Substitutions in an antibody Fv against a NifU C-terminal domain protein

The target was the NIF system FeS cluster assembly NifU C-terminal domain-containing protein from Silvanigrellales.

Target sequence (residues cited without a prefix): MQNLEQYNAIKGFIDEKISPGVMAHGGEVNVISLENNILTLELSGSCGSCSIQAYTSESISNYILEEFPELDDVIVTDQ

Starting Fv (heavy chain H: and light chain L:, each numbered sequentially): VH: QVQLVQSGAEVKKPGSSVKVSCKASGGRLKYYFIHWVRQAPGQGLEWIGRIEFGDGETNYNQKFKGRATITADKSTSTAYMELSSLRSEDTAVYYCARQPTPIFDLFDYWGQGTLVTVSS VL: QIQLTQSPSSLSASVGDRVTITCSASSSVSYVYWYQQKPGKAPKAWIYYTPYSSSGVPSRFSGSGSGTDYTLTISSLQPEDFATYYCQQHYGDTATFGGGTKVEIK

Modelled complex:
Amino acid sequence: MQNLEQYNAIKGFIDEKISPGVMAHGGEVNVISLENNILTLELSGSCGSCSIQAYTSESISNYILEEFPELDDVIVTDQ
Amino acid sequence: QVQLVQSGAEVKKPGSSVKVSCKASGGRLKYYFIHWVRQAPGQGLEWIGRIEFGDGETNYNQKFKGRATITADKSTSTAYMELSSLRSEDTAVYYCARQPTPIFDLFDYWGQGTLVTVSS
Amino acid sequence: QIQLTQSPSSLSASVGDRVTITCSASSSVSYVYWYQQKPGKAPKAWIYYTPYSSSGVPSRFSGSGSGTDYTLTISSLQPEDFATYYCQQHYGDTATFGGGTKVEIK
């Protein structure tokens, strides 16, 4: 499936390039959805609850968009 | 593809200054860091400092504070490192390297290096 | 500033040998990065956040450690693995490199 191939490529990049850094800072990143060319992530833990979350979230979004320019947006949420 | 292309080799006299450029191309990041790292002949890597392209904030290795000045021109995606009061021990290859995010602080792309030779 | 001490500074080993390089921090860090540098080339990202590797890094390379003591291991040394390996860490807004370990094939 074309959507599955896209999802797997994005998940692979996140697992390789994003998750290790987030985990090293006490956080966790999870893919919530990929719908209508919009990727939604959840950032939780220390990164998700700290005063620098907005800056971290924007930097993660921009890095993913650099790798996957076909995405319309990357949205980072917290719990 | 992200590329970092540095200016050419320089030969300088002691007491003078050198300014090395590092042009980033092929990237799309609005916020990233350019780090400067040098390597004297036969020696290891030595971090000089960094600049954030987002806000222009700089941080320096204490060893180089007062001699190194890192700047950026966002319109050309070019970072600069100027080292003043040069000495023979400043002879080294100077590298720029990109850090893509604050939380992914690995240097993912490196410039080709710029040899600066300081000879009396 | 955190100091990183690599050991050994150089080593000579045969193809197929298990090689271990250490990186000791002057105070506790959360992780280290490892770079491979071949002569005349810029360093390349190799192992990051301790156990994770960049794309294209052979599985014979692994990182481990915590606190102040970290290791890079090559489980079965190959001719293409001769290079200098550097550990690196970020703490706040600054970065520090280890002194490097030169790996030579016997």

All structures and effects on binding described here were computational predictions, and none was measured.

1. Our calculations indicated that L:p.Ser30Arg + L:p.Tyr49Arg disfavored complex formation, so the starting design stayed. L:Tyr49 in CDR-L2 had rested against target Pro20, Gly21 and Ala24, while L:Ser30 in CDR-L1 had no steady partner. The candidate could not be placed reliably on the target. Long, charged arginines may have suited this small nonpolar patch poorly, but neither substitution was tested alone.

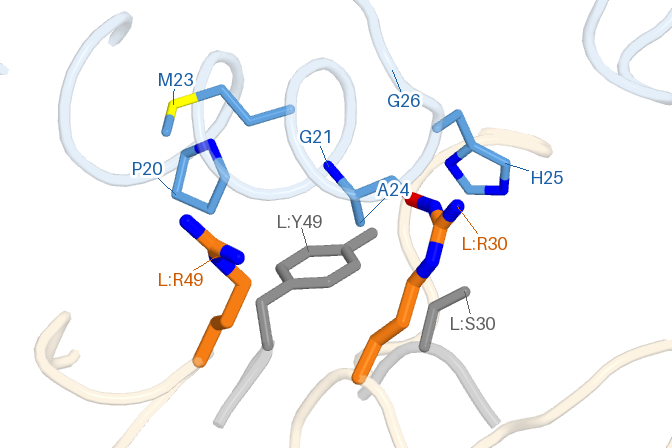
L:p.Ser30Arg + L:p.Tyr49Arg near target Pro20, Gly21 and Ala24, with old side chains gray, new ones orange and target residues blue. Only one of the repeated predictions is pictured each time, with dashes for its possible hydrogen bonds; some don't hold up in repeat predictions, and the text doesn't count them.

2. In terms of predicted binding, H:p.Glu52Asp + L:p.Tyr31Phe was an improvement, and it became the best design so far. In CDR-H2, the shorter H:Asp52 preserved the hydrogen bond to target Tyr55. In CDR-L1, L:Phe31 met Pro20 as well as Ala24, which the tyrosine had already touched. Elsewhere, H:Ile103 gained Ile18 and L:Tyr52 moved from Pro20 to Glu16, while L:Ser55 lost a hydrogen bond to Glu16. A ring without a hydroxyl plausibly suited proline and alanine better, though either substitution could have supplied the gain.

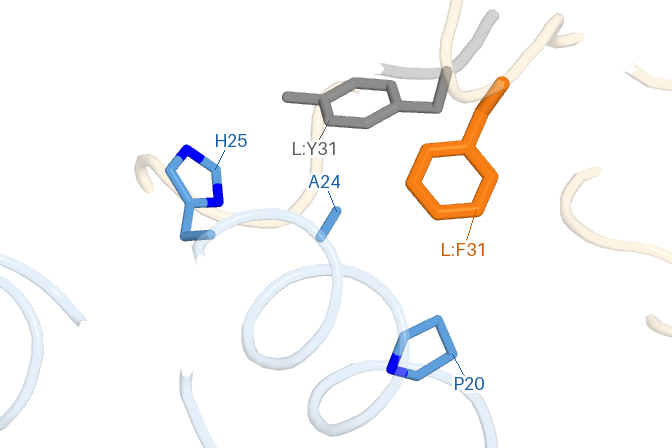
L:p.Tyr31Phe beside target Pro20, Ala24 and His25.

3. The H:p.Ile103Asn + L:p.Tyr49Asn candidate was expected to be far less able to bind, and was dropped. H:Ile103 in CDR-H3 had nestled among target Ile18, Gly21, Val22, His25 and Ile60. In a shifted pose, H:Asn103 instead touched Tyr55 and made a backbone hydrogen bond to His25, while L:Asn49 lost the tyrosine's contact with Pro20. Small polar amides were probably poor partners for these largely nonpolar surfaces.

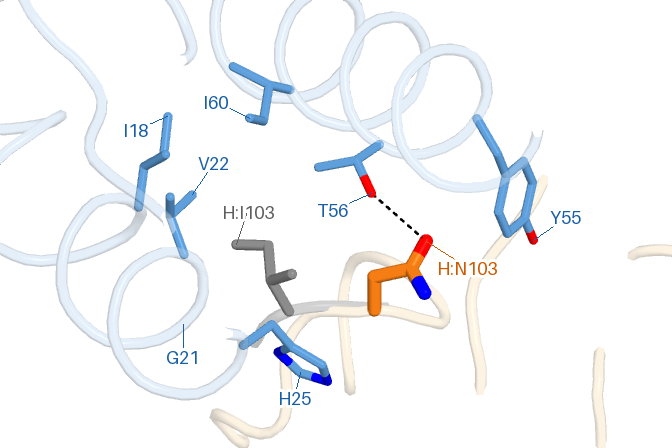
H:p.Ile103Asn among target Ile18, Val22, His25, Tyr55 and Ile60.

4. Our calculations indicated that L:p.Tyr52Asn worked against complex formation, and it was not kept. This CDR-L2 tyrosine had lain against target Glu16, whereas asparagine only grazed Pro20. H:Ile103 also lost Ile18, and L:Phe31 lost Pro20. The smaller side chain seemed unable to replace the broad surface of tyrosine.

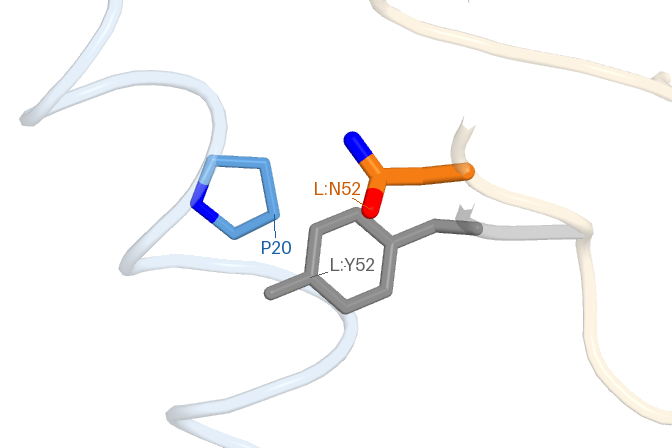
L:p.Tyr52Asn near target Pro20, with the old binder laid onto the new pose.

5. For modelled binding, H:p.Arg98Lys + H:p.Ile103Met was a large step backward from the best design so far, and was discarded. In CDR-H3, H:Lys98 retained the salt bridge to target Glu66. H:Met103 kept Val22 and His25 and reached Thr56, but left Ile18, Gly21 and Ile60. The pose shifted, taking H:Arg28 from Glu66 to the backbone of Pro69 and Leu71. Conserving charge and hydrophobicity was apparently not enough, suggesting that shape mattered at one or both positions.

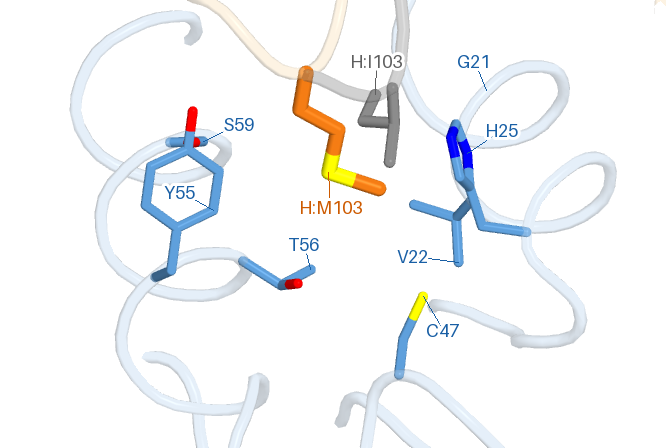
H:p.Ile103Met with target Gly21, Val22, His25 and Thr56.

6. H:p.Ile103Val was predicted to leave the Fv about as able to bind as before, so isoleucine stayed. Valine held on to target Val22 and Ile60 but no longer reached Ile18, Gly21 or His25. Both side chains are nonpolar and branch at the beta carbon, which may have preserved the most useful part of the fit.

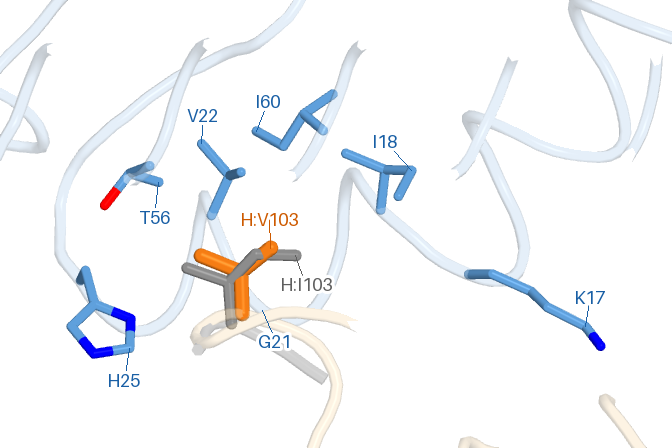
H:p.Ile103Val among target Ile18, Gly21, Val22, His25 and Ile60.

7. By our calculations, L:p.Tyr48Lys + L:p.Tyr52Arg disfavored complex formation, and it was set aside. The framework residue L:Tyr48 had hydrogen-bonded to target Glu16 and leaned on Glu16 and Lys17, but lysine only brushed Glu16. L:Arg52 left Glu16 for Lys11, Gly12 and a salt bridge with Asp15. The pose moved, and H:Asp52 lost its bond to Tyr55 while H:Ile103 lost Ile18 and Gly21. The new charge pair apparently did not repay these losses.

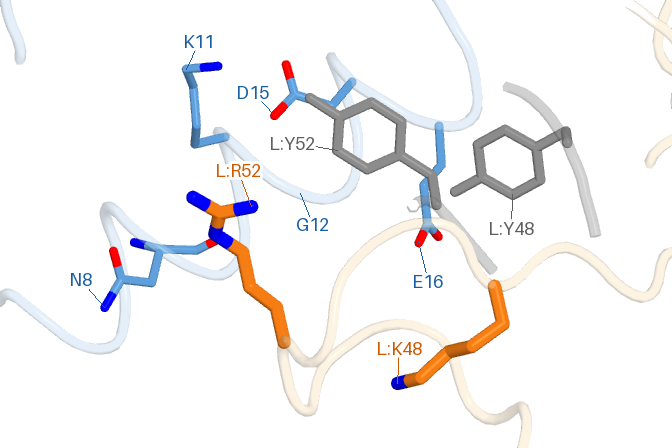
L:p.Tyr48Lys + L:p.Tyr52Arg near target Lys11, Gly12, Asp15 and Glu16, with the old binder laid onto the new pose.

8. In terms of computed binding, L:p.Tyr49Phe fell far behind the best design so far and was not retained. Tyrosine had contacted target Pro20, and phenylalanine contacted both Pro20 and Gly21, so the contacts did not explain the drop. Because the residues differ only by a hydroxyl, that group presumably mattered here.

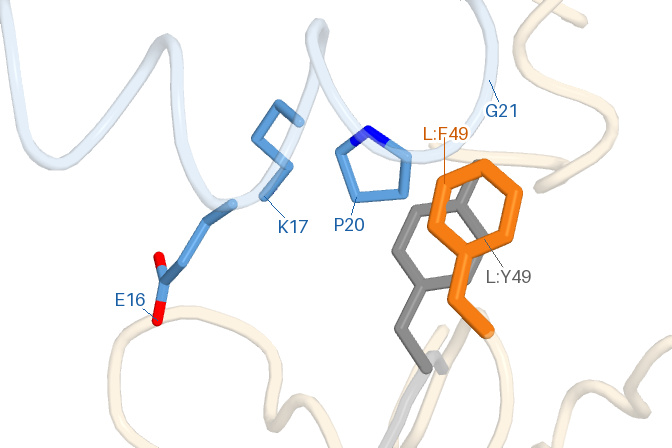
L:p.Tyr49Phe beside target Glu16, Lys17, Pro20 and Gly21.

9. The H:p.Tyr31Ile candidate was predicted to be better able to bind, and became the best design so far. This CDR-H1 position touched target Tyr55, Glu58 and Ser59 both before and after. A compact aliphatic side chain may have sat more comfortably against that helix, but the unchanged partners offered no clear explanation.

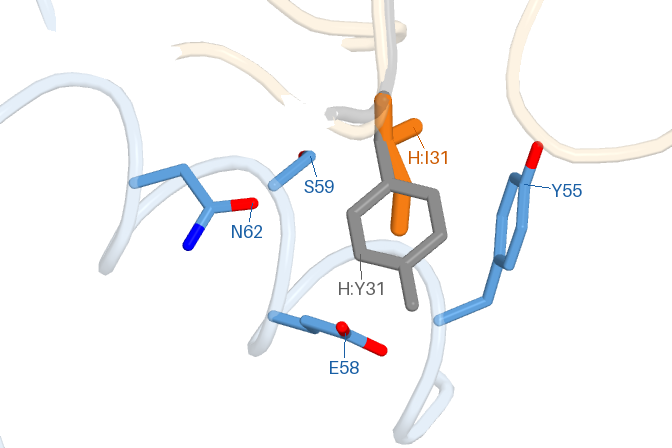
H:p.Tyr31Ile with target Tyr55, Glu58, Ser59 and Asn62.

10. Our calculations indicated that H:p.Arg98Tyr + L:p.Ser30Leu strongly disfavored complex formation, and it was dropped. H:Arg98 had formed the salt bridge to target Glu66, whereas L:Ser30 had scarcely reached Ala24. No dependable pose emerged for the candidate. Tyrosine cannot supply the positive charge, a plausible cause, although the leucine could also have contributed.

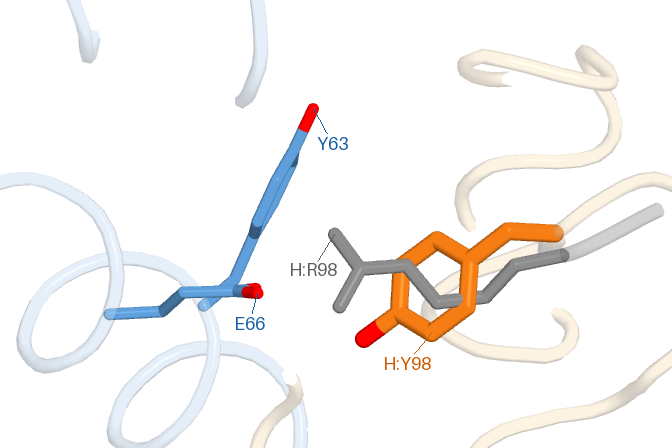
H:p.Arg98Tyr near target Tyr63 and Glu66.

11. For predicted binding, L:p.Tyr48Gln + L:p.Tyr52Arg was a large setback and was not carried forward. L:Gln48 lost the tyrosine's hydrogen bond to target Glu16 and only skimmed Glu16 and Lys17. L:Arg52 exchanged Glu16 for Pro20 and a hydrogen bond to the Asp15 backbone. As in candidate 7, flexible polar side chains seemed poor replacements for this pair of rings.

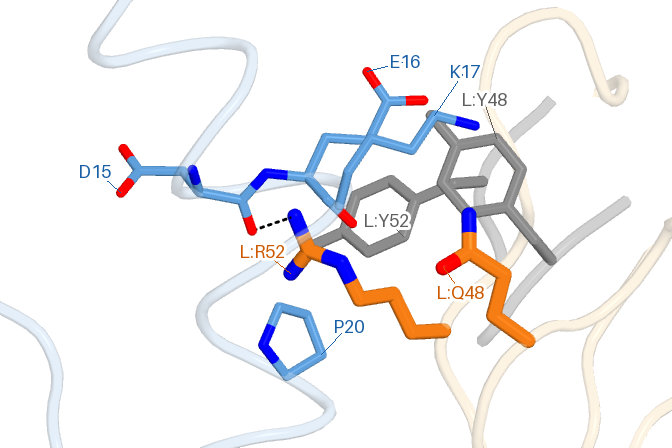
L:p.Tyr48Gln + L:p.Tyr52Arg beside target Asp15, Glu16, Lys17 and Pro20.

12. H:p.Gly54Lys + H:p.Ile103Pro was expected to leave the Fv much less able to bind, and was discarded. In CDR-H2, H:Lys54 lay against target Tyr55 and hydrogen-bonded to it, where glycine had made only a glancing contact. H:Pro103 kept Gly21, Val22 and Ile60 but lost Ile18, His25 and Thr56, and nearby H:Thr101 left Tyr63. Proline's constrained backbone may have reshaped CDR-H3, though its effect could not be separated from the lysine's.

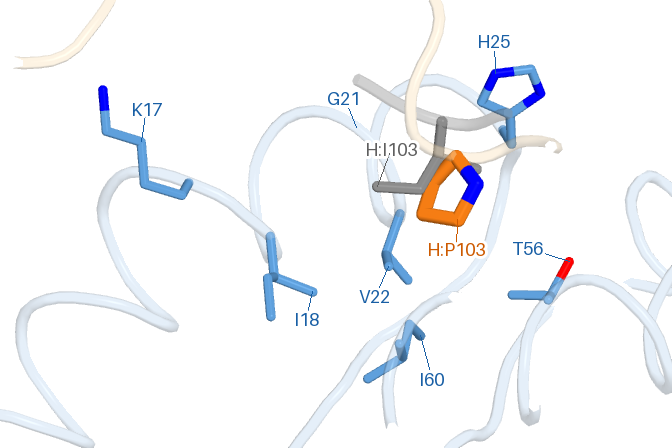
H:p.Ile103Pro among target Ile18, Gly21, Val22, His25, Thr56 and Ile60.

13. Our calculations indicated that H:p.Leu29Asp made complex formation less favorable, so leucine stayed. This CDR-H1 residue had fitted against target Asn62, Tyr63 and Glu66. Aspartate found no lasting contact, although neighboring H:Arg28 picked up Asn62. The likely costs were the loss of leucine's close fit and a negative charge introduced near Glu66.

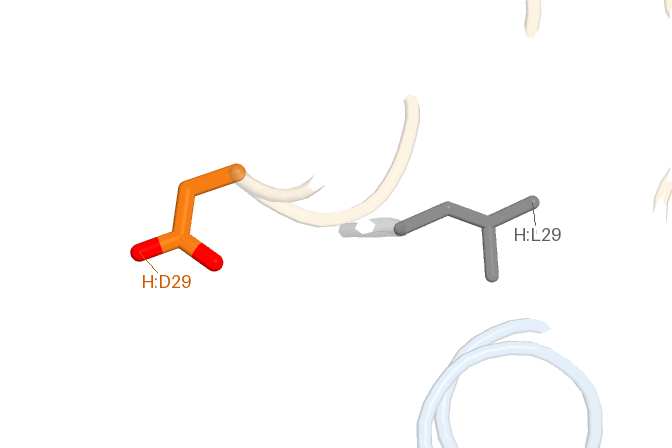
H:p.Leu29Asp, with the old binder laid onto the new pose and no target residue near enough to be drawn.

14. In terms of modelled binding, H:p.Asp55Asn was neither a clear gain nor a clear loss, and the best design so far stood. Both versions of this CDR-H2 residue hydrogen-bonded to target Tyr55 through their own backbone. That probably explained why removing the side chain's charge mattered little.

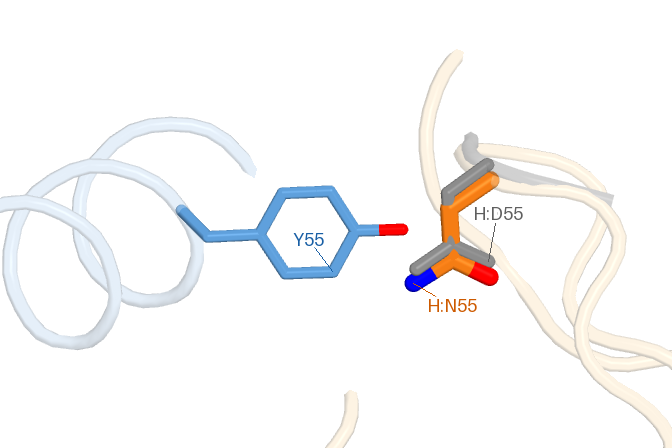
H:p.Asp55Asn beside target Tyr55.

15. The H:p.Leu29Ile + L:p.Tyr52Phe candidate was predicted to be far less able to bind, and was set aside. H:Ile29 retained target Glu66 but lost Asn62 and Tyr63. L:Phe52 still lay against Glu16, yet L:Tyr49 lost both its Glu16 contact and its hydrogen bond to the Gly21 backbone. The altered branching at H:29, the missing hydroxyl at L:52, or both could have been responsible.

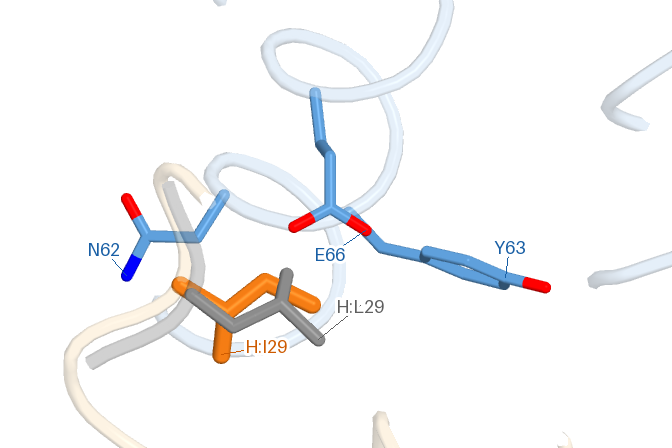
H:p.Leu29Ile with target Asn62, Tyr63 and Glu66.

16. By our calculations, L:p.Tyr52Asn, now made in the design carrying H:Ile31, strongly disfavored complex formation and was again dropped. Asparagine replaced the ring's contact with target Glu16 by faint touches on Glu16 and Pro20. L:Tyr49 also came away from Glu16 and Lys17, losing its hydrogen bond to the Lys17 backbone. This suggested that L:Tyr52 helped hold its neighbor in place.

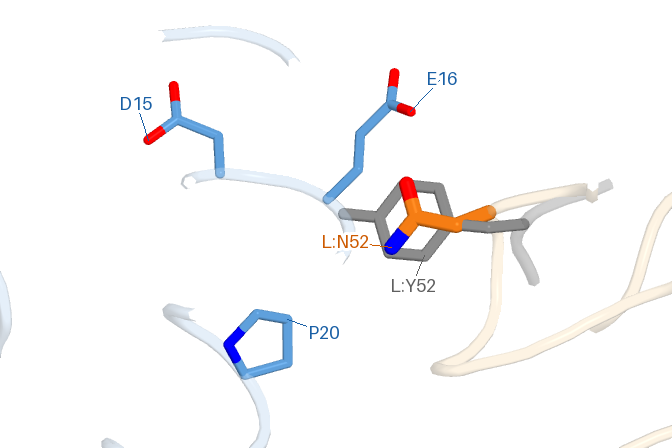
L:p.Tyr52Asn near target Asp15, Glu16 and Pro20.

17. For computed binding, H:p.Arg28Tyr + H:p.Pro102His was a large step backward and was not kept. H:Arg28 in CDR-H1 had hydrogen-bonded to the backbone of target Leu65, rested on Glu66 and bonded to Glu66 through its own backbone. H:Tyr28 touched only Asn62. In CDR-H3, H:His102 reached Tyr55 and Thr56, where proline had merely grazed Ser59. The lost hydrogen bonds may have outweighed the new contacts, or removing proline may have loosened the loop.

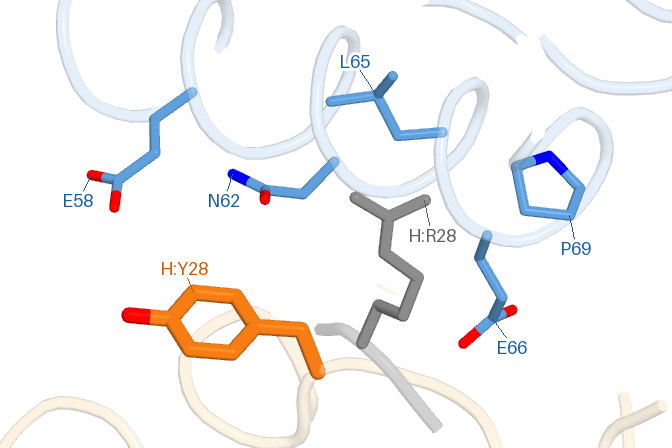
H:p.Arg28Tyr with target Asn62, Leu65, Glu66 and Pro69.

The best design overall was candidate 9, which carried H:p.Tyr31Ile + H:p.Glu52Asp + L:p.Tyr31Phe. It was predicted to bind far better than the starting Fv, and its interface was modelled with confidence.

Final Fv: VH: QVQLVQSGAEVKKPGSSVKVSCKASGGRLKIYFIHWVRQAPGQGLEWIGRIDFGDGETNYNQKFKGRATITADKSTSTAYMELSSLRSEDTAVYYCARQPTPIFDLFDYWGQGTLVTVSS VL: QIQLTQSPSSLSASVGDRVTITCSASSSVSFVYWYQQKPGKAPKAWIYYTPYSSSGVPSRFSGSGSGTDYTLTISSLQPEDFATYYCQQHYGDTATFGGGTKVEIK

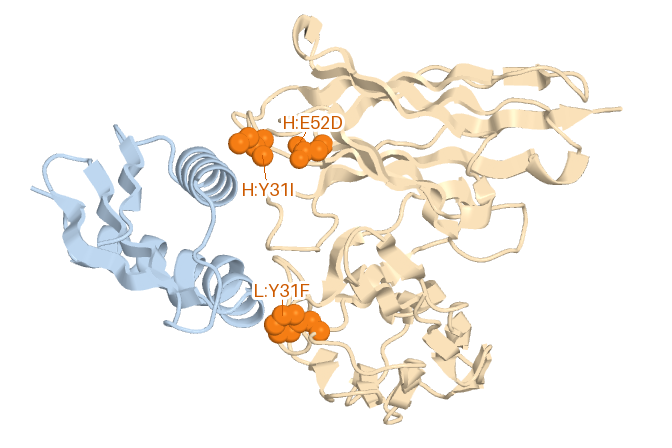
The whole final complex, with the target pale blue, the binder pale orange and the side chains that differ from the start as orange spheres.

The predictions favored a binder spanning two helical stretches of the target, Asp15 to His25 and Tyr55 to Glu66. Between them, H:103 called for a nonpolar, beta-branched side chain against Val22 and Ile60, with isoleucine and valine about equal. Nearby H:Pro100, H:Thr101 and H:Phe104 covered Tyr63 but were never varied.

Along the first stretch, the predictions favored aromatic residues: L:Phe31 against Pro20 and Ala24, and tyrosines at L:48, L:49 and L:52 around Glu16. In the final model, L:Tyr49 hydrogen-bonded to the backbone of Lys17 and Gly21, a possible reason to keep its hydroxyl. Along the second stretch, the preferred design placed a compact H:Ile31 and a hydrogen-bonding H:Asp52 at Tyr55, and surrounded Glu66 with H:Arg28, a nonpolar H:Leu29 and the salt bridge from H:Arg98. H:Asp52 and L:Phe31 were supported only as a pair.

The clearest things to avoid, each predicted to weaken binding on its own, were aspartate at H:29, phenylalanine at L:49 and asparagine at L:52. Replacing H:Arg28, H:Arg98 or L:Tyr48, or putting asparagine, methionine or proline at H:103, was also disfavored, though tested only alongside another substitution. Overall, the predictions favored preserving close nonpolar and aromatic fit over trading it for a new salt bridge or hydrogen bond.